Shaping a minibinder against a hemerythrin-domain protein

A histidine, with a lysine and an arginine one helical turn to either side, marked one end of the binding site. From there the site ran across a helical surface rich in charged and polar side chains to a small nonpolar patch. The target was a hemerythrin HHE cation binding domain-containing protein from Micromonospora, possibly a single domain of it, and the binder was a 92-residue minibinder.

Target sequence: MNDAVSLIQQDHRVLEKLLHQLRDPAVDRVAVVEEVRARLAAHRRAAEQVYPLLAGNDRAADRMPDLATAEERLEALRASDPTSDRFEGALREFSEAVAQHIQTEETEVLPEFAIDDDPKMLERAGAAFDDHRVDELRVYGIDDRAPGR

Starting design: MDAEKDYEEAKKFLEKAFLIFAFGKKYITSPKAKKELRKLEFTFERLAERIEFLFEMGEPERIKRLIEKAKKKAEKSELYQELKELFEEVFR

Predicted complex (target, then binder):
């Protein structure tokens, strides 16, 4: 069952895995940072579209944990030379901001939706989340539905 | 060694919490209180899964911060604290 709560959590696991890969300087850090950029933008865009549908209340959109700090830290990371000490520092700061967003969302926000919302509404919001996520990733040149990937 | 200790401490806390949830489900009759308890249980189920993921990824510092958050959330729940006290009295 792919409801909005579980899909948001799955997206978090993908982000965490990519951030873990970035700890290894032997990976193509530029390419992985750009994938993180795309997936974070897609995550934000999709969440912004579905949060208003959740918990049956107009204020649900206000509960979406802020991503501005993570996005600022990502730009500093993207601007740094991947072989430099500046990159290592920017990676730590960005990773911490992402970890804080994930922790807040998964421990403070998603449980309210999982228990208070109608399961069928969560499924419909999940379909919308995934549609918006895939659409935004396509803007960044990523096709998450490609066969054989 | 410290990473394994943090992980084992997190597991012990969560195991006790799940016993308290199971105890509370049998003890509580109020539908509103049952719903409140289930929200906390859902949170701890997600935390348990995330702790396993973080342990596999070798990120013990995040495990420690995550379990501290879980403990704080449990401390803020009057219902959980009442059940914990009763649970501990029964199984003293």
């Amino acid at each position: 069952m792919n409801d909005a709560v579980s899909l948001i959590q799955q997206d978090h696991r993908v982000l965490e895995k990519l951030l873990h890969q970035l700890r290894d300087p032997a990976v193509d850090r530029v390419a992985v940072v750009e994938e993180v950029r795309a997936r974070l933008a897609a995550h934000r865009r999709a969440a912004e579209q579905v949060y208003p549908l959740l918990a049956g209340n107009d204020r649900a959109a206000d509960r979406m944990p802020d991503l501005a700090t993570a996005e600022e830290r990502l730009e500093a990371l993207r601007a740094s030379d991947p072989t430099s000490d500046r990159f290592e520092g920017a990676l730590r700061e960005f990773s911490e901001a992402v970890a804080q967003h994930i922790q807040t969302e998964e421990t403070e926000v998603l449980p309210e939706f999982a228990i208070d919302d109608d399961p069928k509404m969560l499924e419909r919001a999940g379909a919308a989340f995934d549609d918006h996520r895939v659409d935004e990733l396509r803007v960044y040149g990523i096709d998450d539905r490609a066969p054989g990937r | 060694m410290d990473a394994e200790k943090d992980y084992e401490e997190a597991k012990k806390f969560l195991e006790k919490a799940f016993l308290i949830f199971a105890f509370g489900k049998k003890y509580i009759t109020s539908p509103k209180a049952k719903k409140e308890l289930r929200k906390l249980e859902f949170t701890f189920e997600r935390l348990a899964e995330r702790i396993e993921f973080l342990f596999e990824m070798g990120e013990p510092e995040r495990i420690k911060r995550l379990i501290e958050k879980a403990k704080k959330k449990a401390e803020k729940s009057e219902l959980y604290q009442e059940l914990k006290e009763l649970f501990e009295e029964v199984f003293r």

All structures and outcomes here are computed predictions, untested in the laboratory. At the start, the binder's second helix stretched from the target's I115 and D116 to its H20, while the third helix lay near target E96, Q103 and E108. Each variant was made from the working design, the highest-ranked one at that point, and compared with it. Swaps always refer to binder residues.

The first variant, R62N, ranked far better. The arginine, on the third helix, had hydrogen-bonded to the backbone of target S95, whereas the asparagine made no lasting contact. Elsewhere, binder M57 gained a backbone hydrogen bond to target H20, and binder L47 left target T107. These contacts do not readily explain so large a gain, though removing a long, positive side chain may have let the binder settle differently. N62 entered the working design.

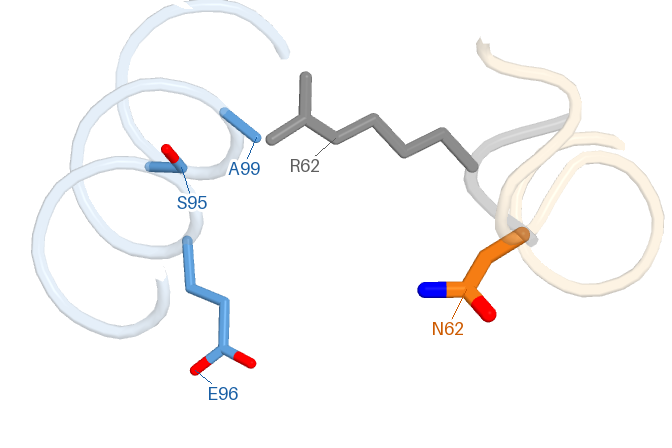
R62N near target S95, E96 and A99, with the old side chain in gray, the new one in orange and target residues in blue. Throughout, dashed lines are the polar contacts of just the one model drawn; the text counts only contacts that most of the models share.

T43A, on the second helix, was predicted to strengthen binding greatly. Both threonine and alanine rested against target T107, but with alanine present, binder K39 also reached target P111. Alanine is smaller and favors helices more than threonine does, so it may have allowed a closer fit. The swap was kept.

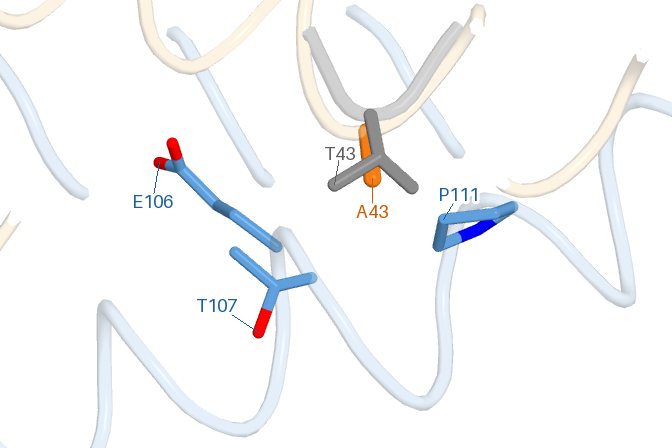
T43A beside target E106, T107 and P111.

With F53N, the design ranked far worse. The phenylalanine, further along the second helix, had lain across target R13, E16 and K17. Asparagine only grazed E16, and binder M57 lost its own contact with that residue. Charged side chains have nonpolar stems that a ring can cover, and asparagine was probably too small and polar to do so. F53 stayed.

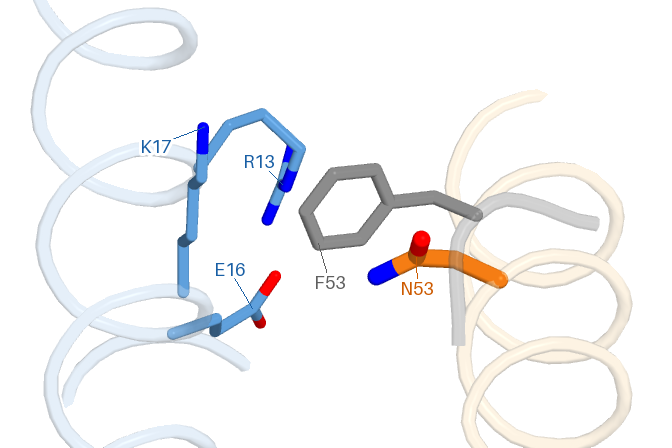
F53N with target R13, E16 and K17.

The paired swaps E59A and E61M were predicted to weaken binding sharply. E59, in the loop between the second and third helices, had hydrogen-bonded to target H20 and formed a salt bridge with target R23. E61, early in the third helix, had also paired with R23. Neither replacement held on to the target, and binder M57 and K69 lost contact with target E16 and Q103, respectively. Removing negative charge near R23 was the likely cost, although it could not be assigned to either swap alone. Both glutamates were retained.

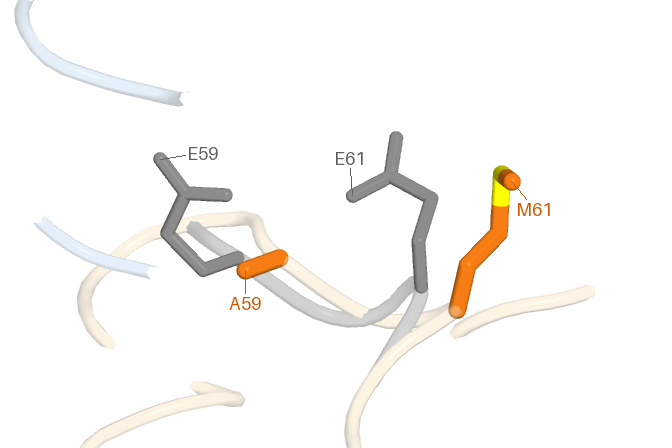
E59A and E61M, with the old binder laid onto the new pose and no target residue close enough to draw.

R50Y ranked far worse. The arginine, on the second helix, had formed a salt bridge with target E16 and leaned against I102 and R13, despite sharing the latter's charge. Tyrosine hydrogen-bonded to E16 and touched I102 and Q103, but binder K39 lost target P111, and binder M57 lost target E16 and K17. A rigid, neutral ring seemed a poor substitute for a flexible side chain that could pair with the glutamate. The working design kept R50.

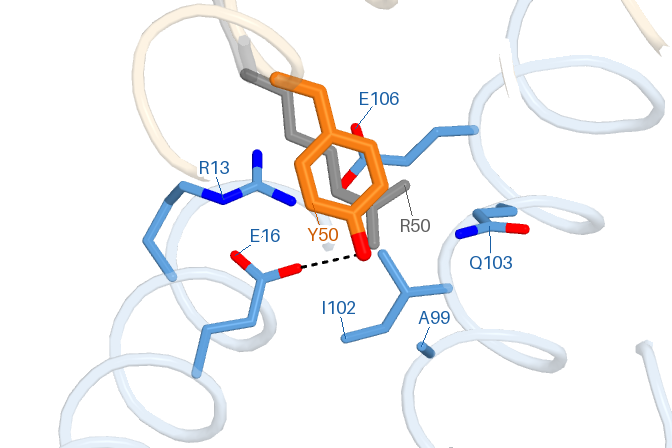
R50Y among target R13, E16, A99, I102, Q103 and E106.

For M57E, the prediction was much weaker binding. The methionine, at the end of the second helix, had nestled against target E16, K17 and H20, with a backbone hydrogen bond to H20. Glutamate merely brushed K17 and H20. Binder G58 gained a backbone hydrogen bond to H20, but E59 lost its bond there and K35 slipped off target I115. The position appeared to need nonpolar packing, and a negative charge near target E16 may have added to the cost. The swap was dropped.

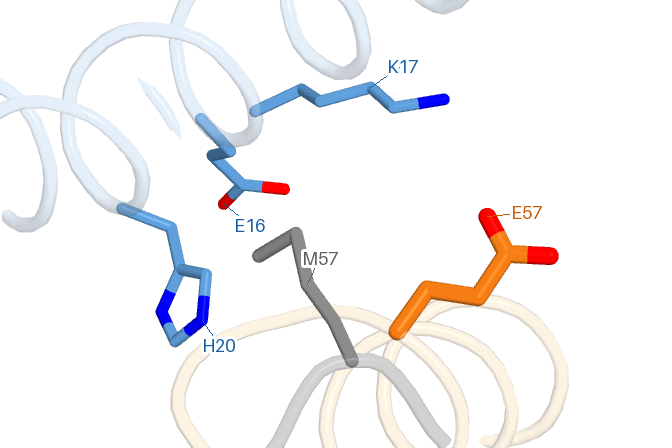
M57E beside target E16, K17 and H20.

R38Y and F42P together ranked far worse. On the second helix, R38 had touched target I115, and F42 had covered the nonpolar patch of target V5, L110, P111 and A114. The variant could not be placed reliably on the target, so its contacts were unknown. Proline lacks the backbone hydrogen that a helix needs, which made it the natural suspect, but the swaps were not separated. Neither was kept.

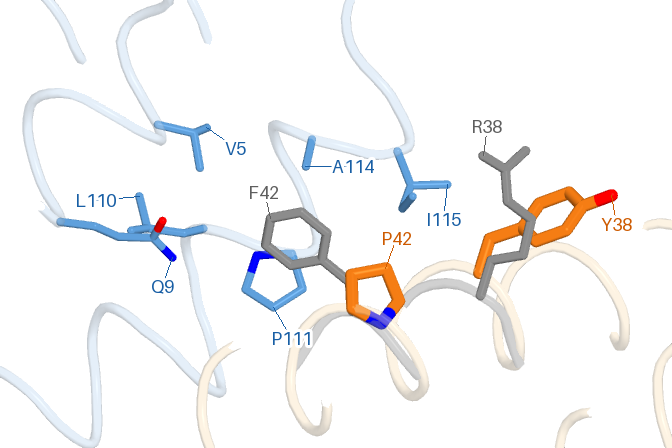
R38Y and F42P, laid onto the earlier design's pose, with target V5, Q9, L110, P111, A114 and I115.

F42M was predicted to weaken binding. Methionine kept the contact with target A114 and added I115, but gave up V5, L110 and P111, while binder K39 also lost P111. Being nonpolar was apparently not enough, as the broad ring had spanned more of the patch than the slender chain did. F42 remained.

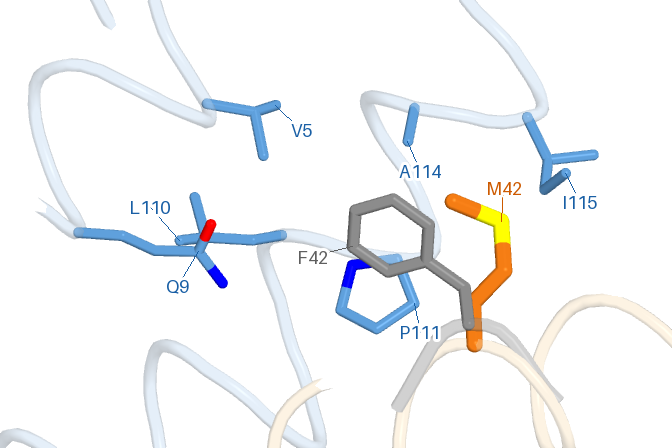
F42M at target V5, Q9, L110, P111, A114 and I115.

The variant F53Y ranked far worse. Tyrosine still lay against target E16 and hydrogen-bonded to the backbone of K17, but it no longer covered R13. Binder R50 also lost its packing with R13, and M57 came away from E16 and K17. The added hydroxyl may have shifted the ring and disturbed its neighbors, at a cost the new bond did not repay. Phenylalanine was retained.

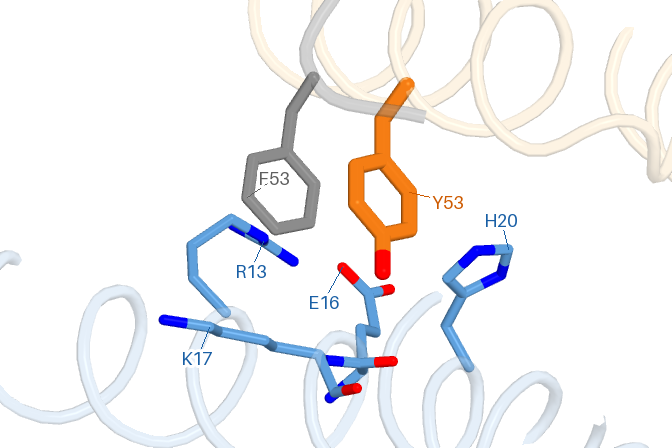
F53Y with target R13, E16, K17 and H20.

Predicted binding weakened greatly with K39N. The lysine, on the second helix, had run its stem along target P111, E112 and I115 and formed salt bridges with E112 and D116. The short, neutral asparagine lost those bridges and only skimmed the surface. Both reach and positive charge probably mattered at this acidic spot, and K39 stayed.

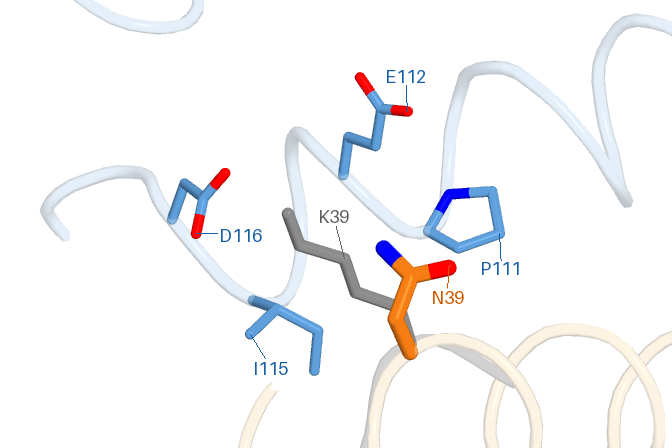
K39N beside target P111, E112, I115 and D116.

M57Y ranked far worse. Tyrosine preserved the packing and backbone hydrogen bond with target H20 but let go of E16 and K17. Binder G58 gained a backbone hydrogen bond to target R23, while E59 lost its bond to H20. Together with M57E, this suggested a preference for a flexible, nonpolar side chain of moderate size. The methionine was kept.

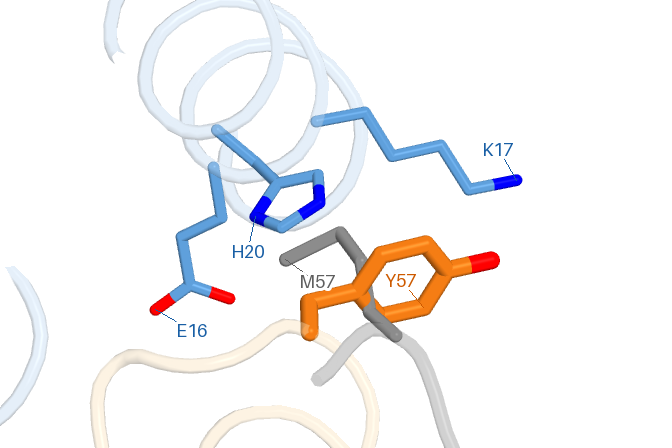
M57Y against target E16, K17 and H20.

R46M with E49D, both on the second helix, was predicted to strengthen binding. The arginine had touched only target Q9, whereas methionine also reached E106 and L110. At position 49, glutamate had made no stable contact, and aspartate just grazed Q9. Extending the nonpolar contact beside F42 was a plausible source of the gain, but neither swap was tried alone. Both joined the working design.

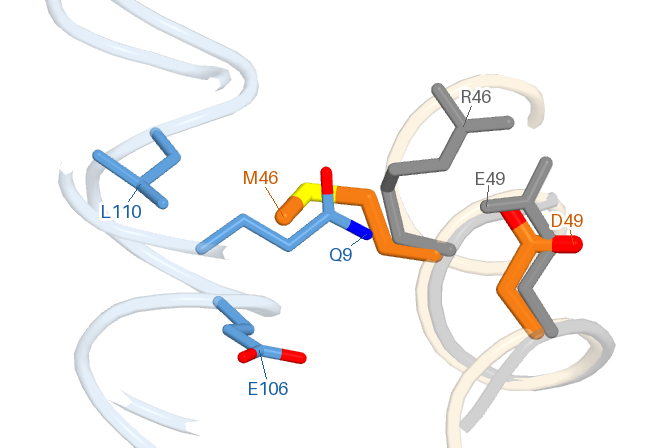
R46M and E49D near target Q9, E106 and L110.

The pair F53H and M57L left the ranking about level. In this working design, F53 touched only target R13. Histidine kept that contact, added E16 and hydrogen-bonded to the R13 backbone. Leucine retained methionine's contacts with target K17 and H20 but lost E16. Binder D49 gained a hydrogen bond to target Q9 and a salt bridge with R13. A compact ring and an aliphatic side chain seemed tolerable together, though one swap could have masked the other. The pair was not adopted.

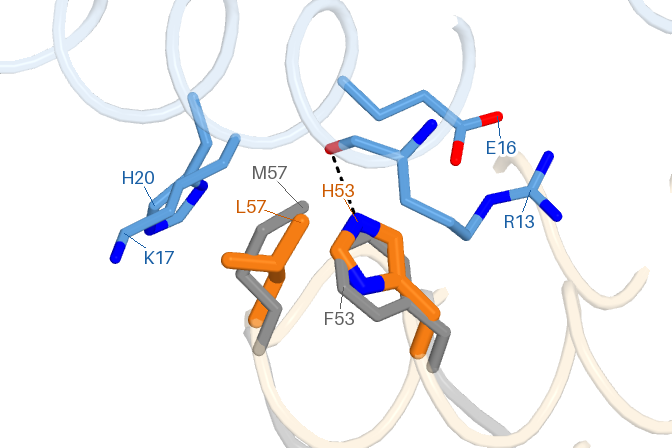
F53H and M57L with target R13, E16, K17 and H20.

K73F, on the third helix, made little difference to predicted binding. It traded a salt bridge with target E108 for contact with T107. Binder L47 also returned to T107, and binder K69 paired with target E96. The gains and the loss may have balanced, and K73 stayed.

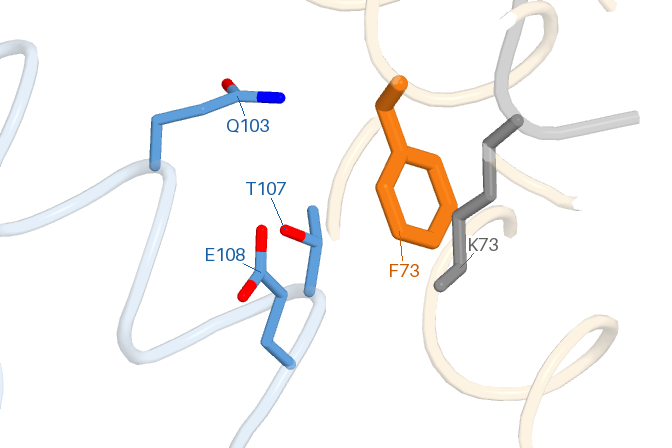
K73F near target Q103, T107 and E108.

N62E ranked about the same. Where asparagine had made no lasting contact, glutamate lightly touched target R23 and A99. This fitted the idea that the earlier gain came from removing arginine more than from anything particular to asparagine. N62 was kept.

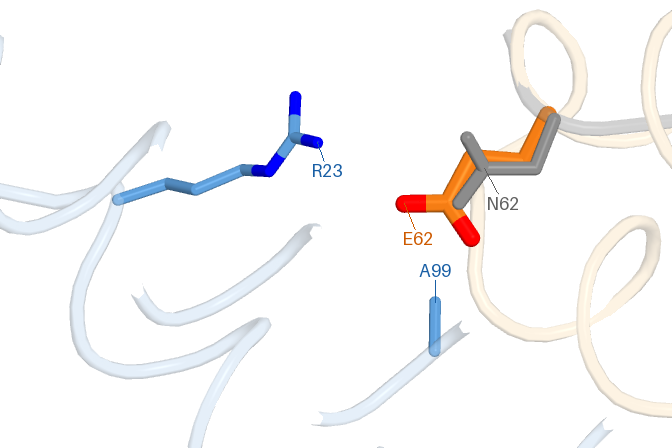
N62E near target R23 and A99.

The best design overall therefore carried R62N, T43A, R46M and E49D. It ranked far better than the start, and its interface was predicted with confidence.

Final design: MDAEKDYEEAKKFLEKAFLIFAFGKKYITSPKAKKELRKLEFAFEMLADRIEFLFEMGEPENIKRLIEKAKKKAEKSELYQELKELFEEVFR

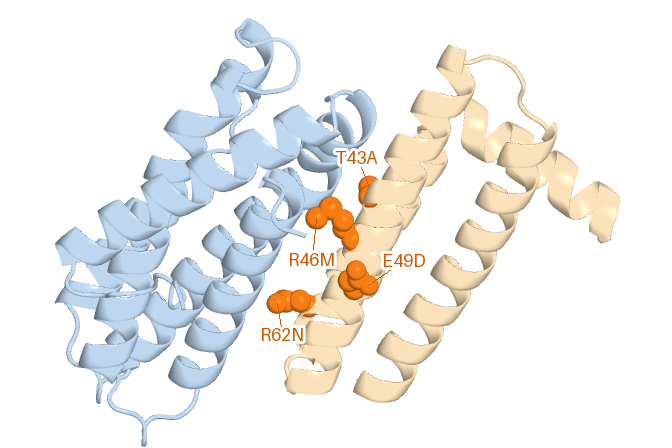
The whole final complex, with the target in pale blue, the binder in pale orange and side chains that differ from the start as orange spheres.

Against this target, the predictions favored a second helix that combined nonpolar cover with well-placed charges. At one end, they favored a long, positive residue at binder position 39 for target E112 and D116, phenylalanine at 42 over V5, P111 and A114, and a small residue at 43 against T107. Methionine at 46, tried only alongside aspartate at 49, extended that cover to L110. Further along, they favored arginine at 50 for target E16, phenylalanine at 53 against R13, methionine at 57 against E16, K17 and H20, and acidic residues at 59 and 61 near H20 and R23. Histidine at 53 with leucine at 57 was a comparable alternative, and position 73 accepted lysine or phenylalanine.

The predictions argued against arginine at 62, methionine at 42, asparagine at 39 or 53, glutamate at 57, tyrosine at 50, 53 or 57, and probably proline within the second helix. A new hydrogen bond did not make up for lost packing or a lost salt bridge in those tyrosine variants, so each swap was best judged by what happened to its neighbors as well.